# Fitting a nanobody to a plant 6-phosphogluconolactonase

A tryptophan marks this site, set in a β-strand with a helix and a glycine-rich loop nearby. The target is a probable 6-phosphogluconolactonase from flowering plants (Mesangiospermae). Every structure and binding outcome here comes from computation, and nothing has been measured.

Target sequence: MSEASGFPQFDLMLLGMGPDGHVASLFPGHPLLQEKEKWVTFIEDSPKPPPERITFTLPVINSSSNIALVVPGASKADAVYTALGGGSKNPISLPVQMVSPEGELVWFLDKGAASKL

Starting nanobody: EVQLLESGGGEVQPGGSLRLSCAASGFTFDISDTSWYRQAPGKQREWVSTIYYNGGTRYAESVKGRFTISRDNAKNTLYLQMSSLRAEDTAVYYCAKEQITYNKETQIVRIKFYWGQGTLVTVKP

Predicted structure:
Amino acid sequence: MSEASGFPQFDLMLLGMGPDGHVASLFPGHPLLQEKEKWVTFIEDSPKPPPERITFTLPVINSSSNIALVVPGASKADAVYTALGGGSKNPISLPVQMVSPEGELVWFLDKGAASKL
Amino acid sequence: EVQLLESGGGEVQPGGSLRLSCAASGFTFDISDTSWYRQAPGKQREWVSTIYYNGGTRYAESVKGRFTISRDNAKNTLYLQMSSLRAEDTAVYYCAKEQITYNKETQIVRIKFYWGQGTLVTVKP
Repeated sequence: MSEASGFPQFDLMLLGMGPDGHVASLFPGHPLLQEKEKWVTFIEDSPKPPPERITFTLPVINSSSNIALVVPGASKADAVYTALGGGSKNPISLPVQMVSPEGELVWFLDKGAASKL
Repeated sequence: EVQLLESGGGEVQPGGSLRLSCAASGFTFDISDTSWYRQAPGKQREWVSTIYYNGGTRYAESVKGRFTISRDNAKNTLYLQMSSLRAEDTAVYYCAKEQITYNKETQIVRIKFYWGQGTLVTVKP
């Protein structure tokens, strides 16, 4: 566990990403994106079923040593471009753009998901 | 090896100013994007500002208009000029570099984060 963060530190976290750029159950515009202290929390109004979920918070996600994002499918191409395209950091608008682990963030894409890169 | 060493932290009164420095080595500084992040005790690390290889800058909304990122490529040094400091700015400030590679055959994008050890800024209540 990193002493600087006070959060649990996983060696590797595996995450997916939705077409809307959400990770875990942290959706665009949702107040839980601002959670700074809790490790795990509850969401009752998830825009994707089921509406009631448990999720890791960004502090826990970002305390991980390494993160692997597994992101297949052409339906992800717009969010992938928003996060990675354009040659420079876009304004942070998607939850996936808020992911910054201690070590490496690795995106595992397929041709469909990477089609707009 | 990439090395990032922050300095310039300290205690300051509300409304005060500080300038942070980050000495960088082990990579080609003038063609790299470099950033400042901060982490308050018990909180997640949050992005503060980035200066891009082409000199463009971006700022988190919470610091826009108060903080200025800059660099001196001849000295391999990144700066953060902080003004109008508030209690909420109290944090350990980290210098960071992201190294991005894209392998088109495998469709893998790898982002390596390099972090300094941080410098503490305390804005007195």

Residues are numbered sequentially along each chain, not by an antibody scheme. At the start, the binder's CDR3 runs alongside the target strand carrying W107, with binder Q107, V109, I111 and F113 making backbone hydrogen bonds to target L109, W107, L105 and G103, respectively. Mutations are always in the binder. Each mutant is built on and compared with the reference, the best design so far.

## 1. S35Y + Y102I

What does S35Y + Y102I do, when S35 in CDR1 has no steady contact and Y102 in CDR3 rests on target L117?

The mutant underperforms in silico and is dropped. Neither new residue holds a contact, and binder W47 loses target I92. Isoleucine may lack the ring's reach toward L117, though the bulk added at position 35 could also matter.

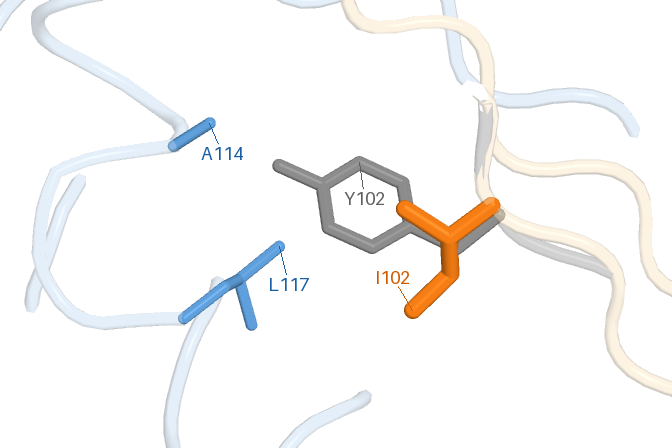
Y102I beside target A114 and L117, with the old side chain gray, the new one orange and target residues blue. Only one of the repeated predictions is pictured each time, with dashes for its possible hydrogen bonds; the text counts only contacts that most of the models share.

## 2. D33N + Q107Y

Binder D33 in CDR1 has no steady partner, while Q107 lies against target L109, D110 and K111. How does D33N + Q107Y fare?

It is predicted to bind more tightly and becomes the reference. Y107 keeps the backbone bond and packing and adds target A114, while N33 grazes target K89. The broad ring plausibly covers this loop better, but either mutation could be responsible.

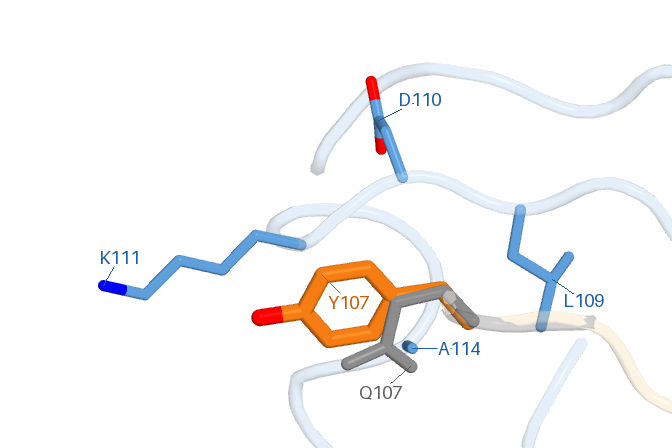
Q107Y with target L109, D110, K111 and A114.

## 3. N54T + G56N

In CDR2, N54 brushes target S88 and K89, and G56 has no steady contact. Does N54T + G56N matter?

The pair is predicted to be harmless but no help, so the reference stays. T54 brushes only S88, and N56 settles against that same serine. Contact with a small polar loop residue probably offers little.

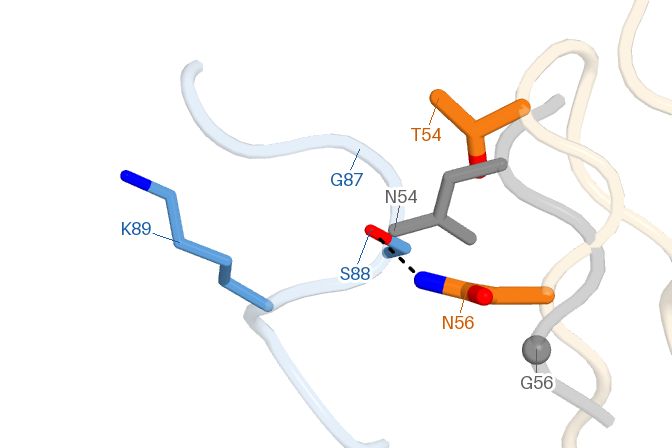
N54T + G56N with target G87, S88 and K89.

## 4. Y107N + I111T

Binder Y107 covers target L109, D110, K111 and A114, and I111 leans on target L105. What follows from Y107N + I111T?

The modelled interaction gets weaker, and the mutant is set aside. Both backbone bonds survive and T111 still meets L105, but N107 loses D110 and K111. That reduced coverage is the likelier cause.

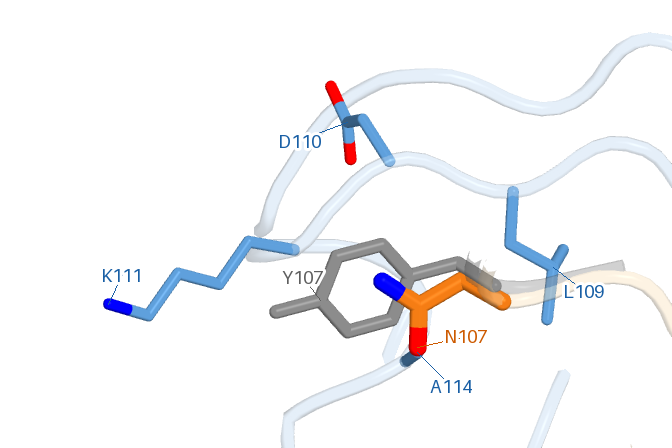
Y107N with target L109, D110, K111 and A114.

## 5. Y53E + Y107L + I108G + V109I

Binder Y53 skims the target's glycine-rich loop, Y107 covers the loop around target D110, I108 meets target F108, and V109 meets target L84 and W107. What happens with Y53E + Y107L + I108G + V109I?

This set is expected to reduce affinity sharply and is discarded. The binder cannot be placed reliably, so new contacts are unknown. Glycine may loosen the paired strand, but no single mutation can be blamed.

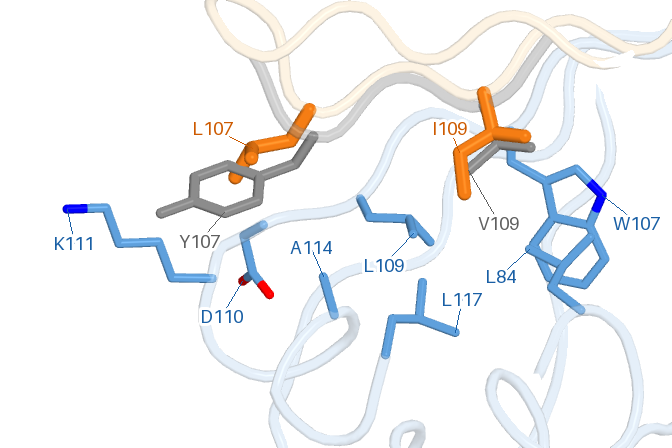
Y107L + V109I with target residues including L84, W107, L109 and A114.

## 6. Y52F + G56N + I111T + F113R

Binder Y52 touches target K89, G56 is free, I111 meets target L105, and F113 lies on target S100 and P101. Where does Y52F + G56N + I111T + F113R lead?

The mutant outperforms the reference in silico and replaces it. The pose shifts: F52 lies against target L84, G85 and G86, and N56 hydrogen-bonds to target Y81 and the G85 backbone. Binder Y53 joins this patch, and N33 bonds to the L84 backbone. T111 gains a hydrogen bond to the L105 backbone, whereas R113 only grazes target Q97 and S100, and binder R45 loses its salt bridge to target E102.

The new hold on the helix end appears to outweigh the losses. G56N and I111T bring no gain in their earlier pairings, so their value may depend on context.

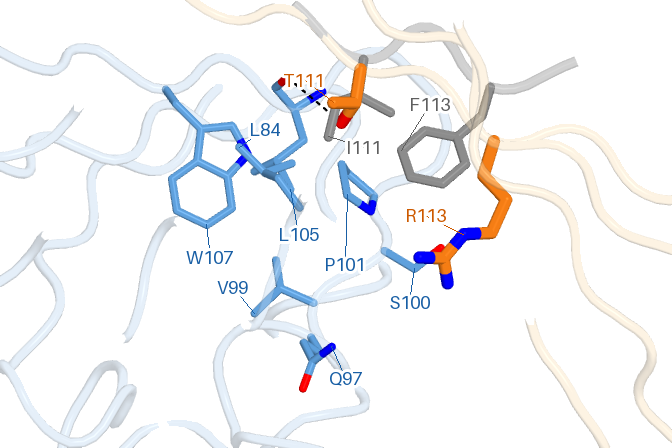
I111T + F113R with target residues including Q97, S100, P101 and L105.

## 7. E98L + E105D

Neither E98 nor E105 in CDR3 steadily touches the target in this reference. Does E98L + E105D make a difference?

It is predicted to be harmful and is not kept. The new residues also lack steady contacts, although binder R58 loses a hydrogen bond to the target G87 backbone. The effect seems indirect.

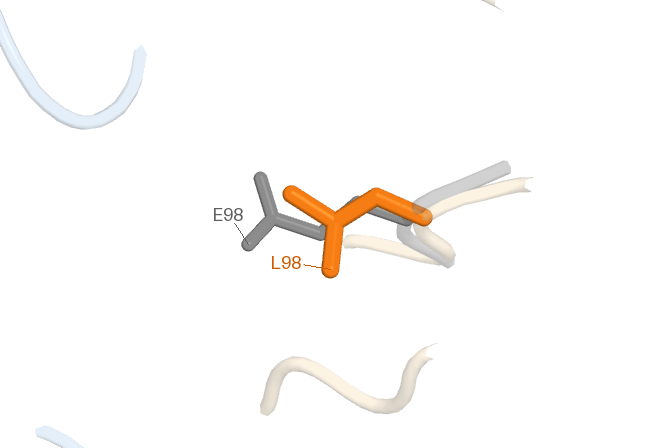
E98L, with no target residue near enough to show.

## 8. N33Q + Y53F + R110K + K112N

Binder N33 bonds to target L84, Y53 lies on L84 and G85, R110 forms a salt bridge with target E104, and K112 rests against E104. What comes of N33Q + Y53F + R110K + K112N?

The modelled interaction gets much weaker, so the reference stands. K110 preserves the salt bridge, but Q33, F53 and N112 lose their contacts. In a shifted pose, binder F52 leaves the helix end for target L117. Even conservative changes can apparently upset this patch when combined.

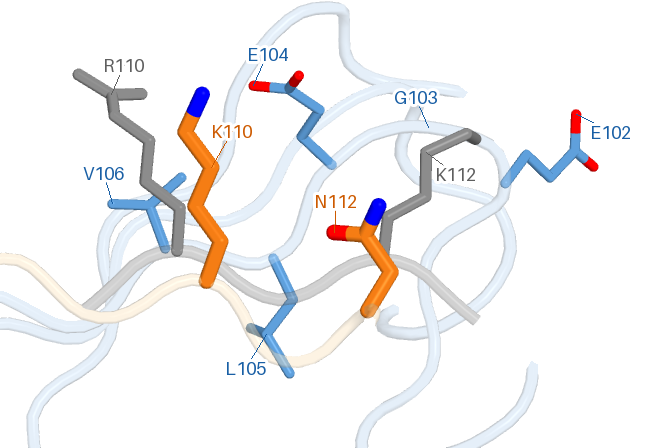
R110K + K112N with target E102 through V106.

## 9. F52L + N56Q

What is the effect of F52L + N56Q, given that F52 covers target L84 through G86 and N56 bonds to target Y81 and G85?

The mutant is predicted to bind more weakly and is dropped. Neither replacement keeps a steady contact, and binder N33 and Y53 also let go of L84. A flat ring probably suits the exposed glycine backbone better than branched leucine does, and glutamine's extra carbon may misplace the amide.

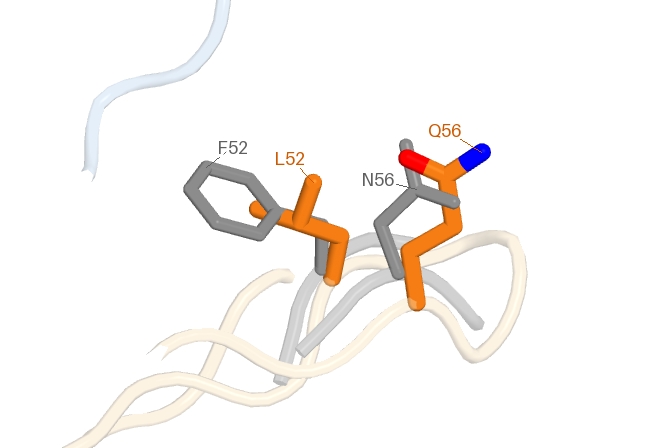
F52L + N56Q, with the old binder laid onto the new pose and no target residue near enough to show.

## 10. N33Y + T106Y + V109A + R110I

Binder N33 bonds to target L84, T106 grazes target L109, V109 meets target L84 and W107, and R110 pairs with target E104. How does N33Y + T106Y + V109A + R110I compare?

It underperforms by a wide margin in silico and is discarded. Y106 still only grazes the target, Y33 and A109 lose L84, and I110 cannot form the salt bridge. The pose shifts and binder F52 leaves its patch. Several losses probably add up.

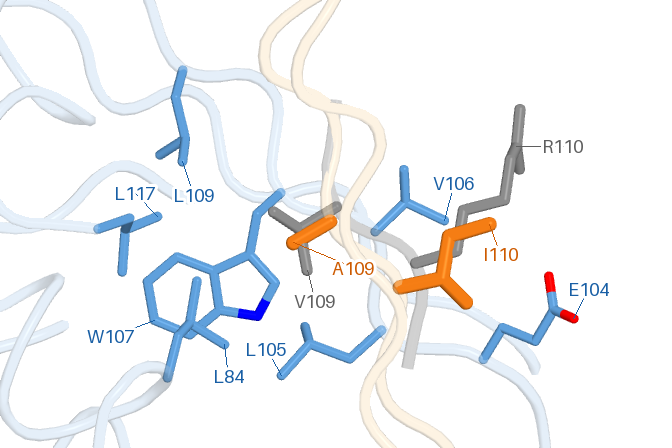
V109A + R110I with target residues including L84, E104, V106 and W107.

## 11. N33F + F52G

Binder N33 bonds to the target L84 backbone, and F52 covers L84 through G86. What does N33F + F52G bring?

A large reduction in affinity is expected, and the reference is unchanged. G52 has no steady contact, F33 lands on target G87 and S88, and binder Y53 loses L84 and G85. A ring at position 33 seemingly cannot replace both the amide there and the ring at 52.

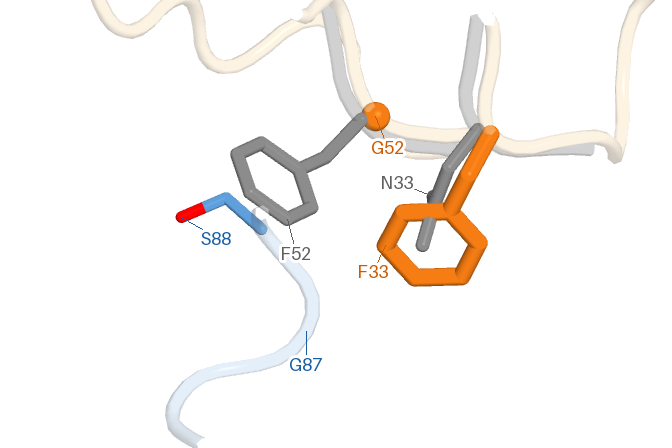
N33F + F52G with target G87 and S88, the old binder laid onto the new pose.

## 12. F52A + V109T + T111V + K112R

Binder F52 and V109 share target L84, V109 also meets target W107, T111 bonds to target L105, and K112 touches target E104. What about F52A + V109T + T111V + K112R?

The combination is predicted to be very harmful and is rejected. No dependable pose emerges to explain why. Removing the ring and making position 109 polar could weaken the packing around L84.

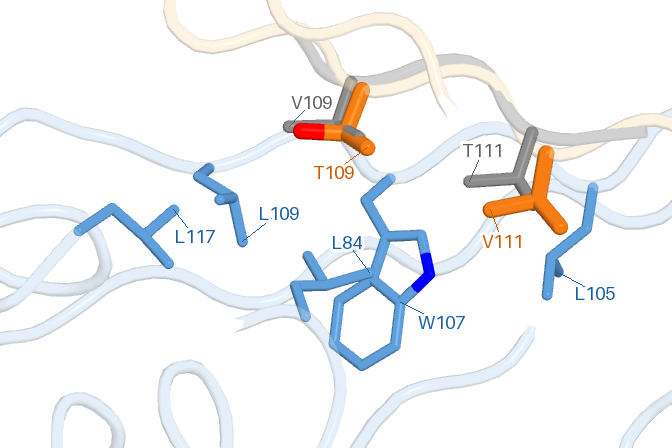
V109T + T111V with target L84, L105, W107, L109 and L117.

## 13. F29S + T34D

F29 and T34 in CDR1 have no steady target contact. Does F29S + T34D change anything?

The modelled interaction gets stronger, making this mutant the reference. S29 and D34 have no steady partners either, so the contacts do not explain the gain. An effect on the shape of CDR1 is possible.

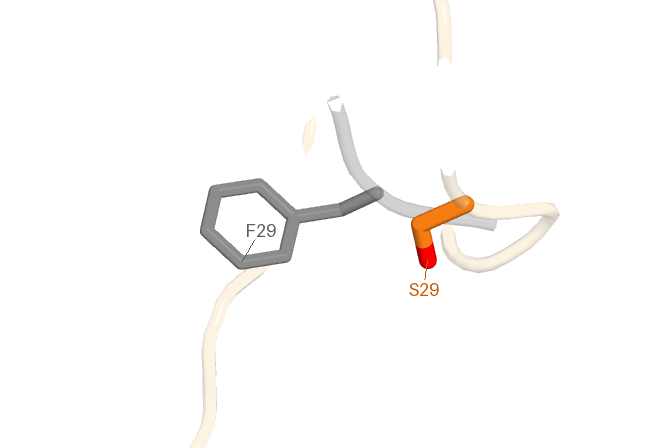
F29S, with no target residue near enough to show.

## 14. N56Y + R58N + V109Y + R110L

Binder N56 bonds to target Y81 and G85, and R58 to the backbone of target G86 through S88. V109 meets target L84 and W107, and R110 pairs with target E104. How does N56Y + R58N + V109Y + R110L do?

It is predicted to bind far more weakly and is dropped. Y109 reaches further, to target L109 and L117, but Y56 loses the hydrogen bonds, N58 holds only S88, and L110 gives up the salt bridge. Binder F52 and Y53 also lose L84. The added bulk apparently cannot repay these losses.

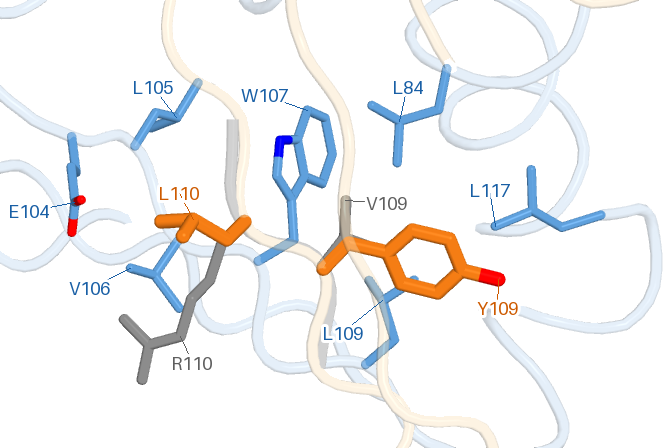
V109Y + R110L with target residues including L84, E104, W107, L109 and L117.

## 15. K104R + K112R

In CDR3, K104 has no steady partner and K112 rests on target E104. What results from K104R + K112R?

Predicted affinity is about the same, and the reference stays. R104 brushes target L117, and R112 lies against target G103. Both keep their charge and neither gains a salt bridge, which may explain the lack of change.

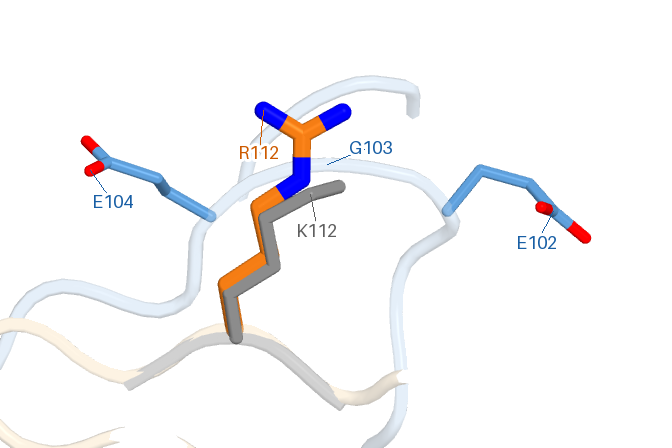
K112R with target E102, G103 and E104.

## 16. F52Y + Y107G

Binder F52 covers target L84 through G86, and Y107 covers target L109, D110, K111 and A114. What does F52Y + Y107G do?

The mutant underperforms in silico and is not kept. Y52 retains the ring's contacts, though binder N54 stops packing against G85. G107 keeps only its backbone bond, which points to the missing side chain as the likelier cause.

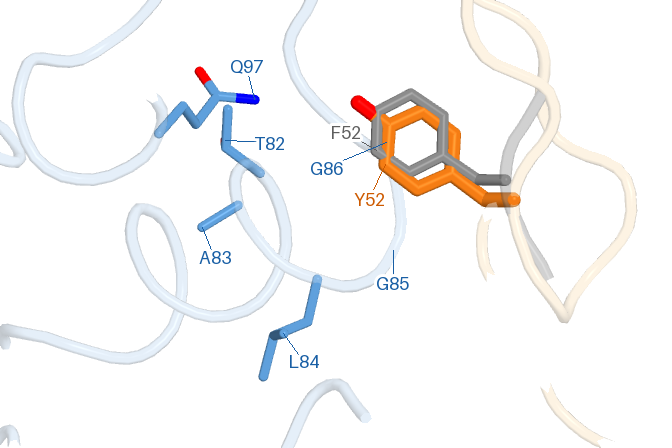
F52Y with target T82 through G86 and Q97.

## 17. F52Y + Y107I

With F52 again on the target's helix end and Y107 on the loop around target D110, how does F52Y + Y107I fare?

It is expected to reduce affinity, so the reference holds. I107 keeps the loop contacts but misses target A114. Y52 touches target G85 and hydrogen-bonds to target Q97, but loses L84 and G86. Either mutation could account for the result.

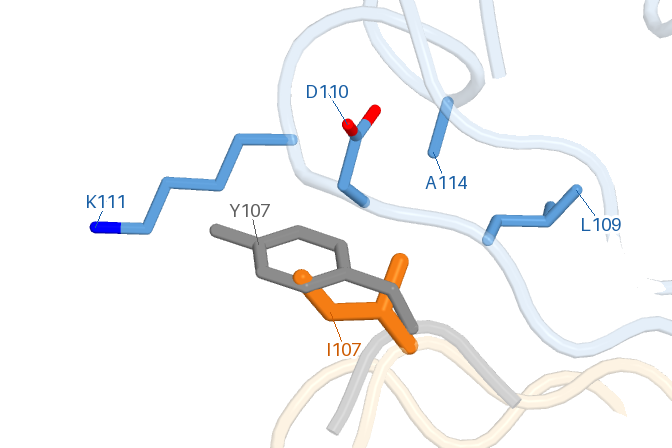
Y107I with target L109, D110, K111 and A114.

## The best design

Mutant 13 is the best overall, carrying F29S + D33N + T34D + Y52F + G56N + Q107Y + I111T + F113R. It far outperforms the start in silico, although its interface is predicted with only moderate confidence.

Final sequence: EVQLLESGGGEVQPGGSLRLSCAASGFTSDISNDSWYRQAPGKQREWVSTIFYNGNTRYAESVKGRFTISRDNAKNTLYLQMSSLRAEDTAVYYCAKEQITYNKETYIVRTKRYWGQGTLVTVKP

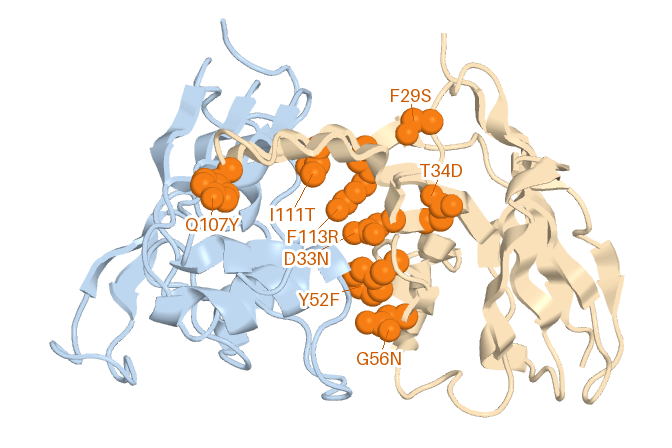
The whole final complex, with the target pale blue, the binder pale orange and side chains that differ from the start as orange spheres.

## What does this target want from a binder?

The predictions favor a CDR3 strand, binder positions 107 to 111, paired backbone to backbone with the target. Tyrosine suits position 107, spanning target L109 through K111 and A114. The favored strand continues with isoleucine at 108 against target F108, compact valine at 109 against target L84 and W107, and a positive charge at 110 for target E104. Position 111 keeps the pairing with either isoleucine or threonine.

They also favor a hold on the target's helix end and glycine-rich loop. Binder F52 and Y53 lay flat rings against target L84 and G85, short amides at 33, 54 and 56 bond to the backbone there or to target Y81, and binder R58 bonds along the loop.

The models argue against smaller side chains at 107, non-aromatic ones at 52, longer ones at 33 or 56, replacing V109, and removing the charge at 110. Because every mutant combines mutations, these preferences remain inferences.